Scientist: What is the target?

Colleague: It is the competence protein ComEA from Idiomarina, or possibly one domain of it. The site combines helical surfaces with a glycine-rich loop.

Scientist: The target sequence is MLRKFLLPAAIVALSGLSVGQAAVAAPIHTFTAPYLQTAESKTDKLNINTATADQIAVAMVGVGKSKAENIVKFREQLGGFKNLDQLLEVKGIGQRTLDKNRSKLTLE

The starting design, a 69-residue minibinder, is SESELREARREFRDDFADLEKGRREFVEAIRSGRASPQEIAKKFADFVIAAGNFILATIELIEEIAKNQ

How do they meet?

Colleague: Two binder helices lie against the target's Gly62 loop, the nearby Lys65, Ser66 and Lys67, and a basic patch at Arg96 and Lys100. Every structure and binding effect here is computed, with no binder made or measured.

Scientist: Take D18E. The binder's Asp18, on helix 1, only grazes the target's Ser66 and Lys67.

Colleague: It ranks better and becomes the working design. Glu18 packs against Ser66 and hydrogen-bonds to its side chain and to the backbone of Lys65 and Ser66. The extra methylene probably supplies the reach, though the binder also shifts, picking up the target's Leu2 and Phe5.

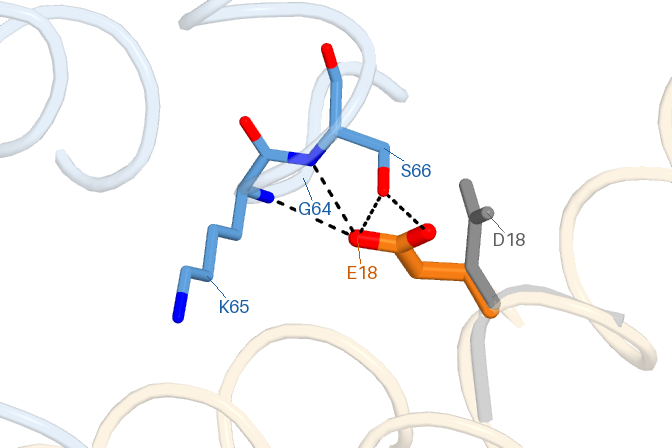
D18E near the target's Gly64, Lys65 and Ser66, with the old side chain gray, the new one orange and target residues blue. Each close-up shows one of several predicted models, with close polar atoms joined by dashes; some don't hold up in repeat predictions, and the text doesn't count them.

Scientist: What about A8L with D15Q? On helix 1, Ala8 has no stable partner, while Asp15 forms a salt bridge with the target's Lys67.

Colleague: The pair is predicted to be beneficial and is carried forward. Leu8 rests against the target's Arg96, Gln15 hydrogen-bonds to the Gly62 backbone, and the binder's Glu11 takes over Lys67. Either edit could account for the gain.

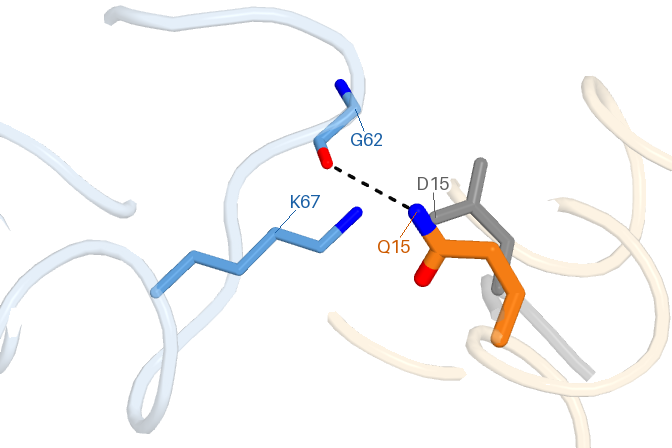
D15Q beside the target's Gly62 and Lys67.

Scientist: Then E11R, replacing the glutamate now paired with Lys67?

Colleague: It ranks far worse, and no reliable binding pose emerges. Putting a positive charge beside the target's lysine probably turns attraction into repulsion.

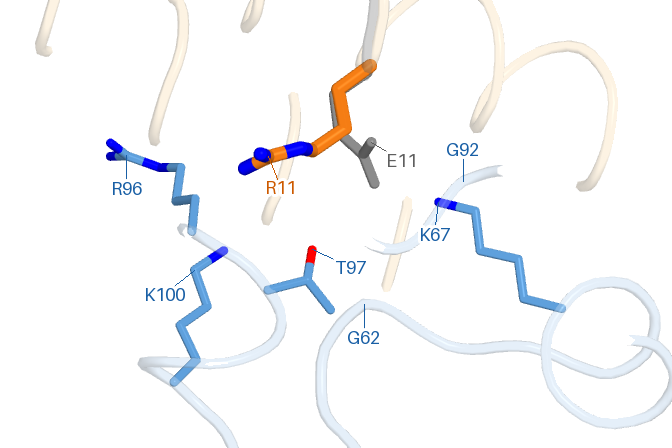
E11R overlaid on the working design's pose, near the target's Lys67, Arg96 and Thr97.

Scientist: And E18Y? Glu18 is hydrogen-bonded to the target's Ser66.

Colleague: That is predicted to be strongly deleterious, leaving the binder's placement uncertain. A bulky phenol presumably cannot reproduce the carboxylate's hydrogen bonds.

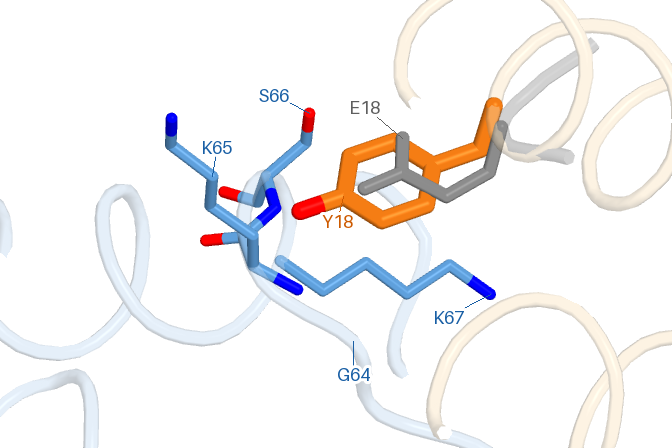
E18Y overlaid on the working design's pose, near the target's Lys65, Ser66 and Lys67.

Scientist: On helix 2, Gln38 brushes the target's Phe5. What does Q38E do?

Colleague: It is predicted to be neutral and is not kept. Glu38 packs against Phe5, but so similar a shape apparently changes little.

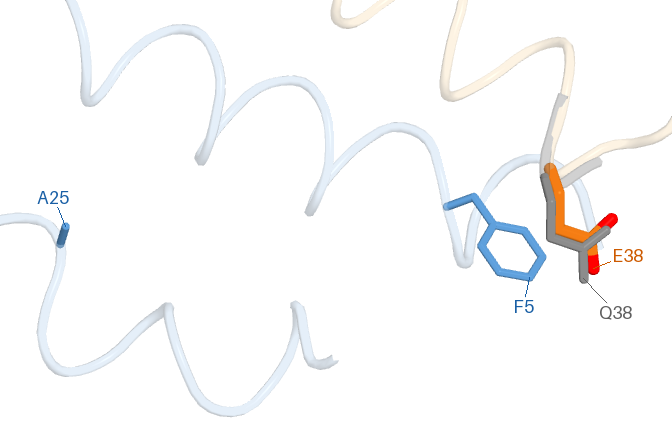
Q38E with the target's Phe5 and Ala25.

Scientist: How about E7Y? Glu7, on helix 1, has only a glancing contact with the target's Arg96.

Colleague: The variant ranks worse. Tyr7 does lie against Arg96, but the binder moves and its Ile49 loses the target's Val58. That displacement may cost more than the ring gains.

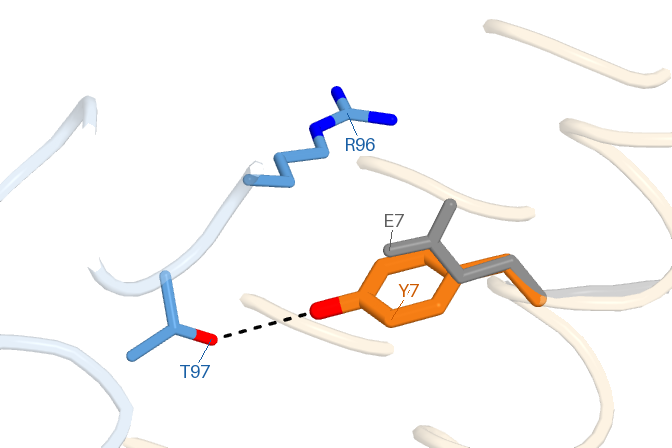
E7Y near the target's Arg96 and Thr97.

Scientist: Next door, Leu8 leans on that same arginine. What happens with L8W?

Colleague: It ranks far worse. Trp8 still meets Arg96, but the binder shifts and lets go of the target's Leu2 and Phe5. The indole may be too large to sit where leucine does.

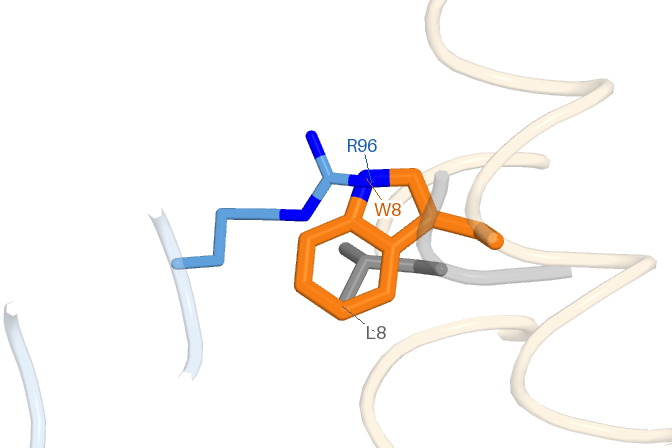
L8W beside the target's Arg96.

Scientist: Consider K42Y with K43S, on helix 2. Lys42 forms a salt bridge with the target's Asp54, and both lysines sit near its similarly charged Lys65.

Colleague: Together they are predicted to be strongly deleterious. Neither replacement finds a lasting partner, and the binder's Glu25 loses its salt bridge to Lys65. Giving up Asp54 may outweigh any relief from repulsion, but the edits' effects cannot be separated.

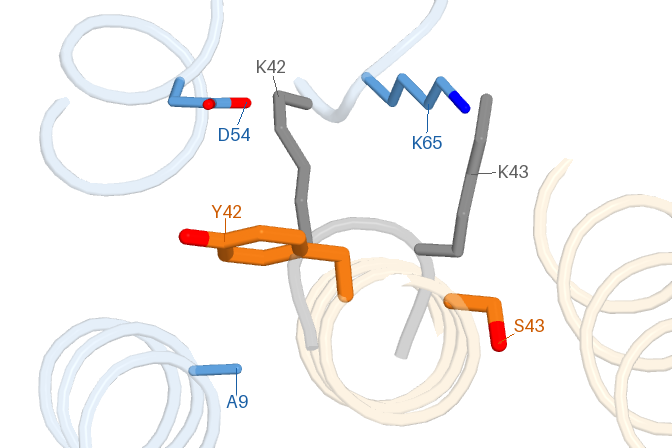
K42Y and K43S with the target's Ala9, Asp54 and Lys65.

Scientist: And E7D with N53A? Glu7 skims the target's Arg96, while Asn53, on helix 2, packs against Gly62 and hydrogen-bonds to its backbone.

Colleague: This variant ranks far worse, with no dependable pose. Alanine's side chain cannot make that hydrogen bond, a plausible cause, though Asp7 could also contribute.

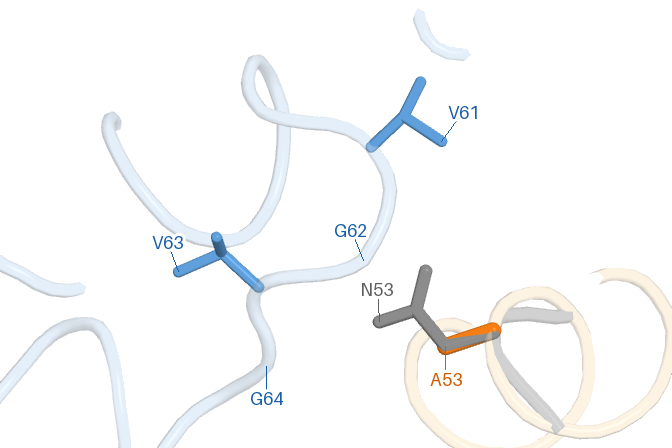
N53A overlaid on the working design's pose, near the target's Val61, Gly62 and Val63.

Scientist: Phe44, on helix 2, lies against the target's Leu6 and Ala10. What about F44L?

Colleague: It ranks about the same, so Phe44 stays. Leu44 has no persistent contact, and the shifted binder also loses the target's Leu2 and Phe5. These N-terminal contacts may therefore matter little, so their loss is a weak explanation for other outcomes.

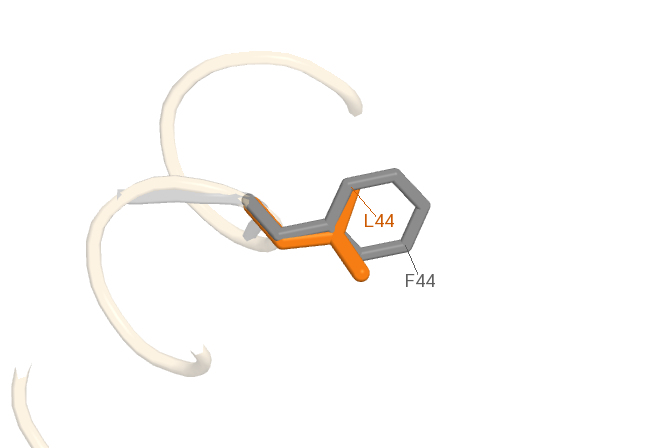
F44L, with no target residue close enough to be drawn.

Scientist: Back at Glu11 and its salt bridge to the target's Lys67, what does E11H do?

Colleague: It is predicted to be strongly deleterious. The binder shifts, and His11 only brushes Lys67 and Thr97. Histidine is mostly uncharged, so together with the arginine variant this suggests the position needs a negative charge.

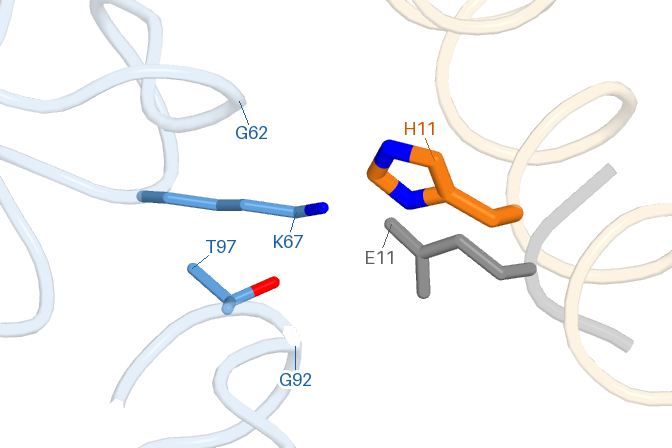
E11H near the target's Lys67 and Thr97.

Scientist: And E18R, replacing the glutamate that holds the target's Ser66?

Colleague: That ranks far worse and yields no trustworthy pose. Arginine cannot accept hydrogen bonds as a carboxylate does, and it brings positive charge near the target's lysines. Among the residues tried here, glutamate seems to offer both the chemistry and the length.

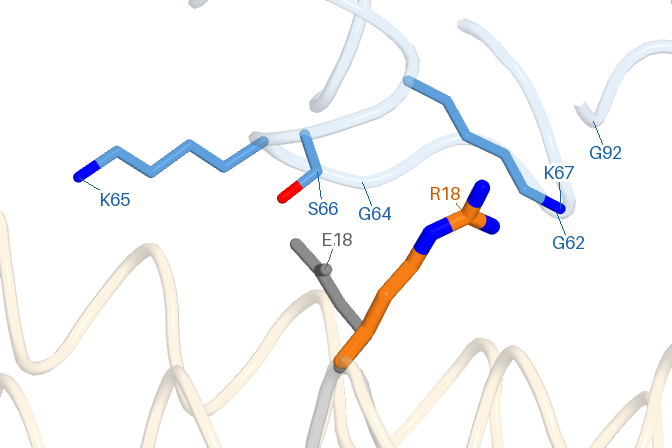
E18R overlaid on the working design's pose, near the target's Lys65, Ser66 and Lys67.

Scientist: What of E7G with P37Q? Glu7 grazes the target's Arg96, and Pro37, on helix 2, rests on its Phe5.

Colleague: The pair ranks worse. The binder moves, and neither new residue keeps a partner. Glycine may loosen helix 1, but either edit could be responsible.

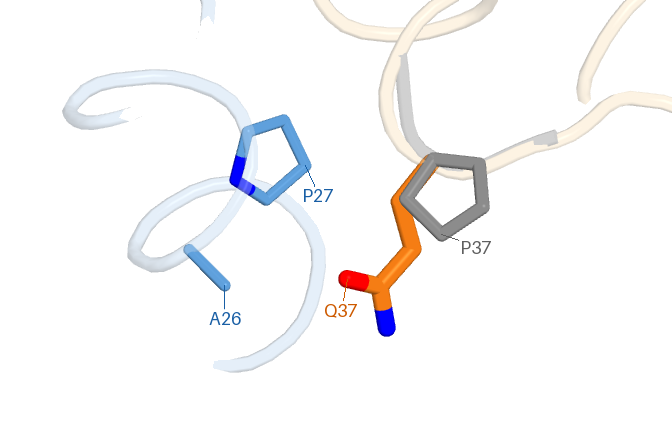
P37Q near the target's Ala26 and Pro27.

Scientist: Ile49, on helix 2, packs against the target's Ala13, Ala57 and Val58. How does I49F fare?

Colleague: It is predicted to be strongly deleterious. In a shifted pose, Phe49 keeps Val58 but trades the alanines for the target's Leu7 and Tyr35. The ring probably fits this small hydrophobic patch less well than isoleucine.

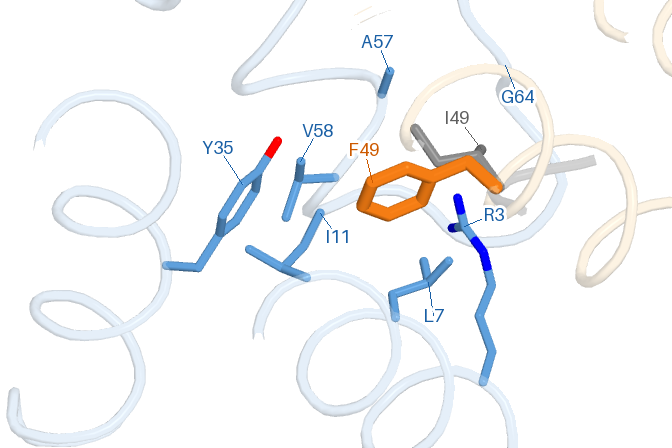
I49F with the target's Leu7, Tyr35, Ala57 and Val58.

Scientist: Now Q15D with L56G. Gln15 hydrogen-bonds to the target's Gly62 backbone, and Leu56, on helix 2, lightly contacts its Val61.

Colleague: The combination ranks far worse. Asp15 regains the salt bridge to Lys67, but Glu11 loses it, and Gly56 has no stable contact. Both the lost Gly62 bond and a glycine within the helix could hurt, so this does not isolate position 15.

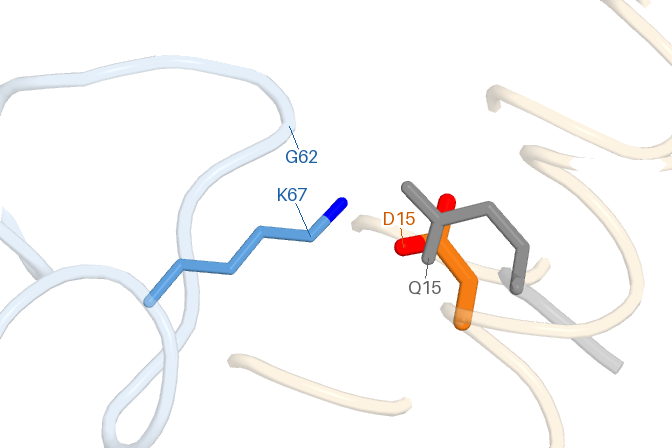
Q15D beside the target's Gly62 and Lys67.

Scientist: Glu60, on helix 2, forms salt bridges with the target's Arg96 and Lys100. What about E60T?

Colleague: It is predicted to be deleterious. The pose changes, and Thr60 hardly reaches Arg96. Short and uncharged, threonine seems a poor match for this basic patch.

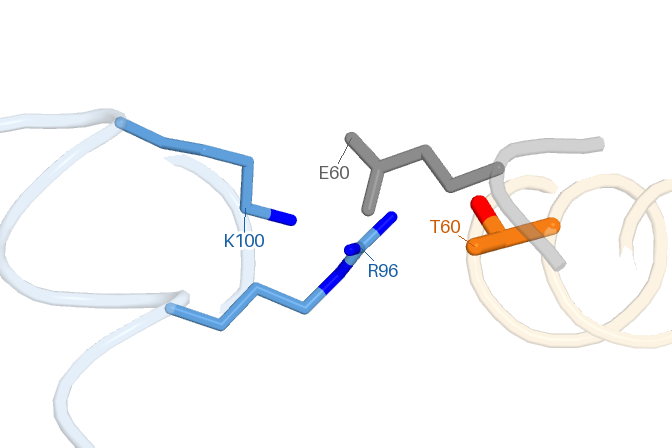
E60T with the target's Arg96 and Lys100.

Scientist: And Q38I, at the glutamine that brushes the target's Phe5?

Colleague: It ranks worse. The binder shifts and Ile38 finds no lasting partner. The contacts offer no clear explanation, since the old one was so faint.

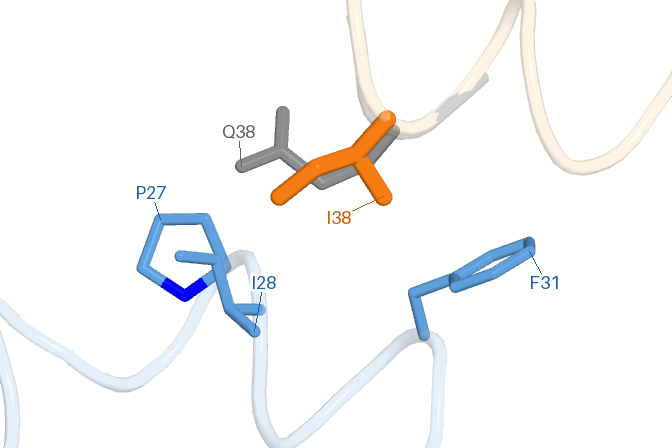
Q38I near the target's Pro27, Ile28 and Phe31.

Scientist: What does G22R do? Gly22, on helix 1, makes no regular contact with the target.

Colleague: It is predicted to be beneficial and joins the working design. Arg22 packs along the target's Lys65 and hydrogen-bonds to Ser66. Those contacts, perhaps with a steadier helix, apparently outweigh the nearby like charge and the loss of the binder's Glu25 salt bridge to Lys65.

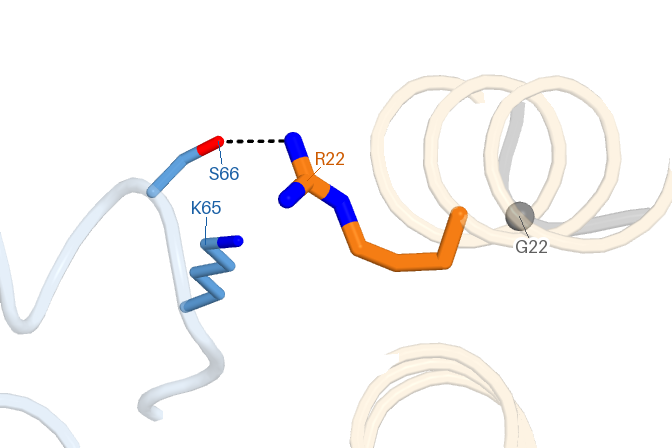
G22R beside the target's Lys65 and Ser66.

Scientist: Which design comes out best overall?

Colleague: The one carrying A8L, D15Q, D18E and G22R. It ranks far better than the start, and its interface is predicted with confidence.

Its sequence is SESELRELRREFRDQFAELEKRRREFVEAIRSGRASPQEIAKKFADFVIAAGNFILATIELIEEIAKNQ

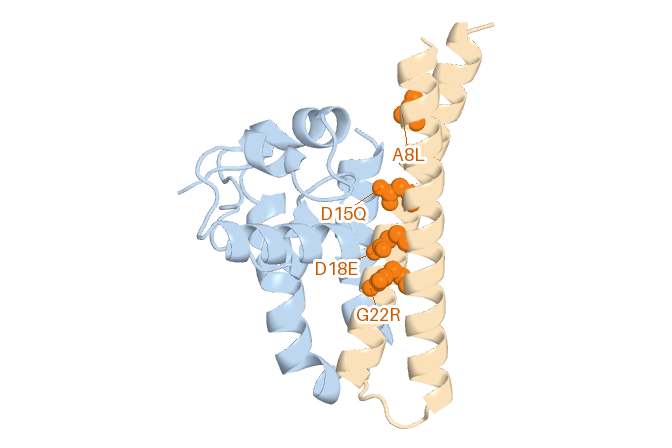
The final complex, with the target pale blue, the binder pale orange and side chains that differ from the start as orange spheres.

Scientist: So what does this target want from a binder?

Colleague: The predictions favor acidic side chains facing its basic ones: the binder's Glu11 at Lys67, and Glu60 at Arg96 and Lys100. Around the target's Lys65 and Ser66, they favor long hydrogen-bonding side chains, Glu18 and Arg22. Medium-sized aliphatic residues suit the packing sites, with Leu8 against the target's Arg96 and Ile49 against Ala57 and Val58.

The modelled interface also uses the binder's Gln15 and Asn53 amides at the Gly62 backbone, and Lys42 opposite Asp54, though these were changed only in paired edits. Its Asp46, paired with Lys65, was never varied. The predictions argue against aromatic rings at binder positions 7, 8, 18 and 49, arginine at 11 or 18, and giving up the negative charge at 11 or 60.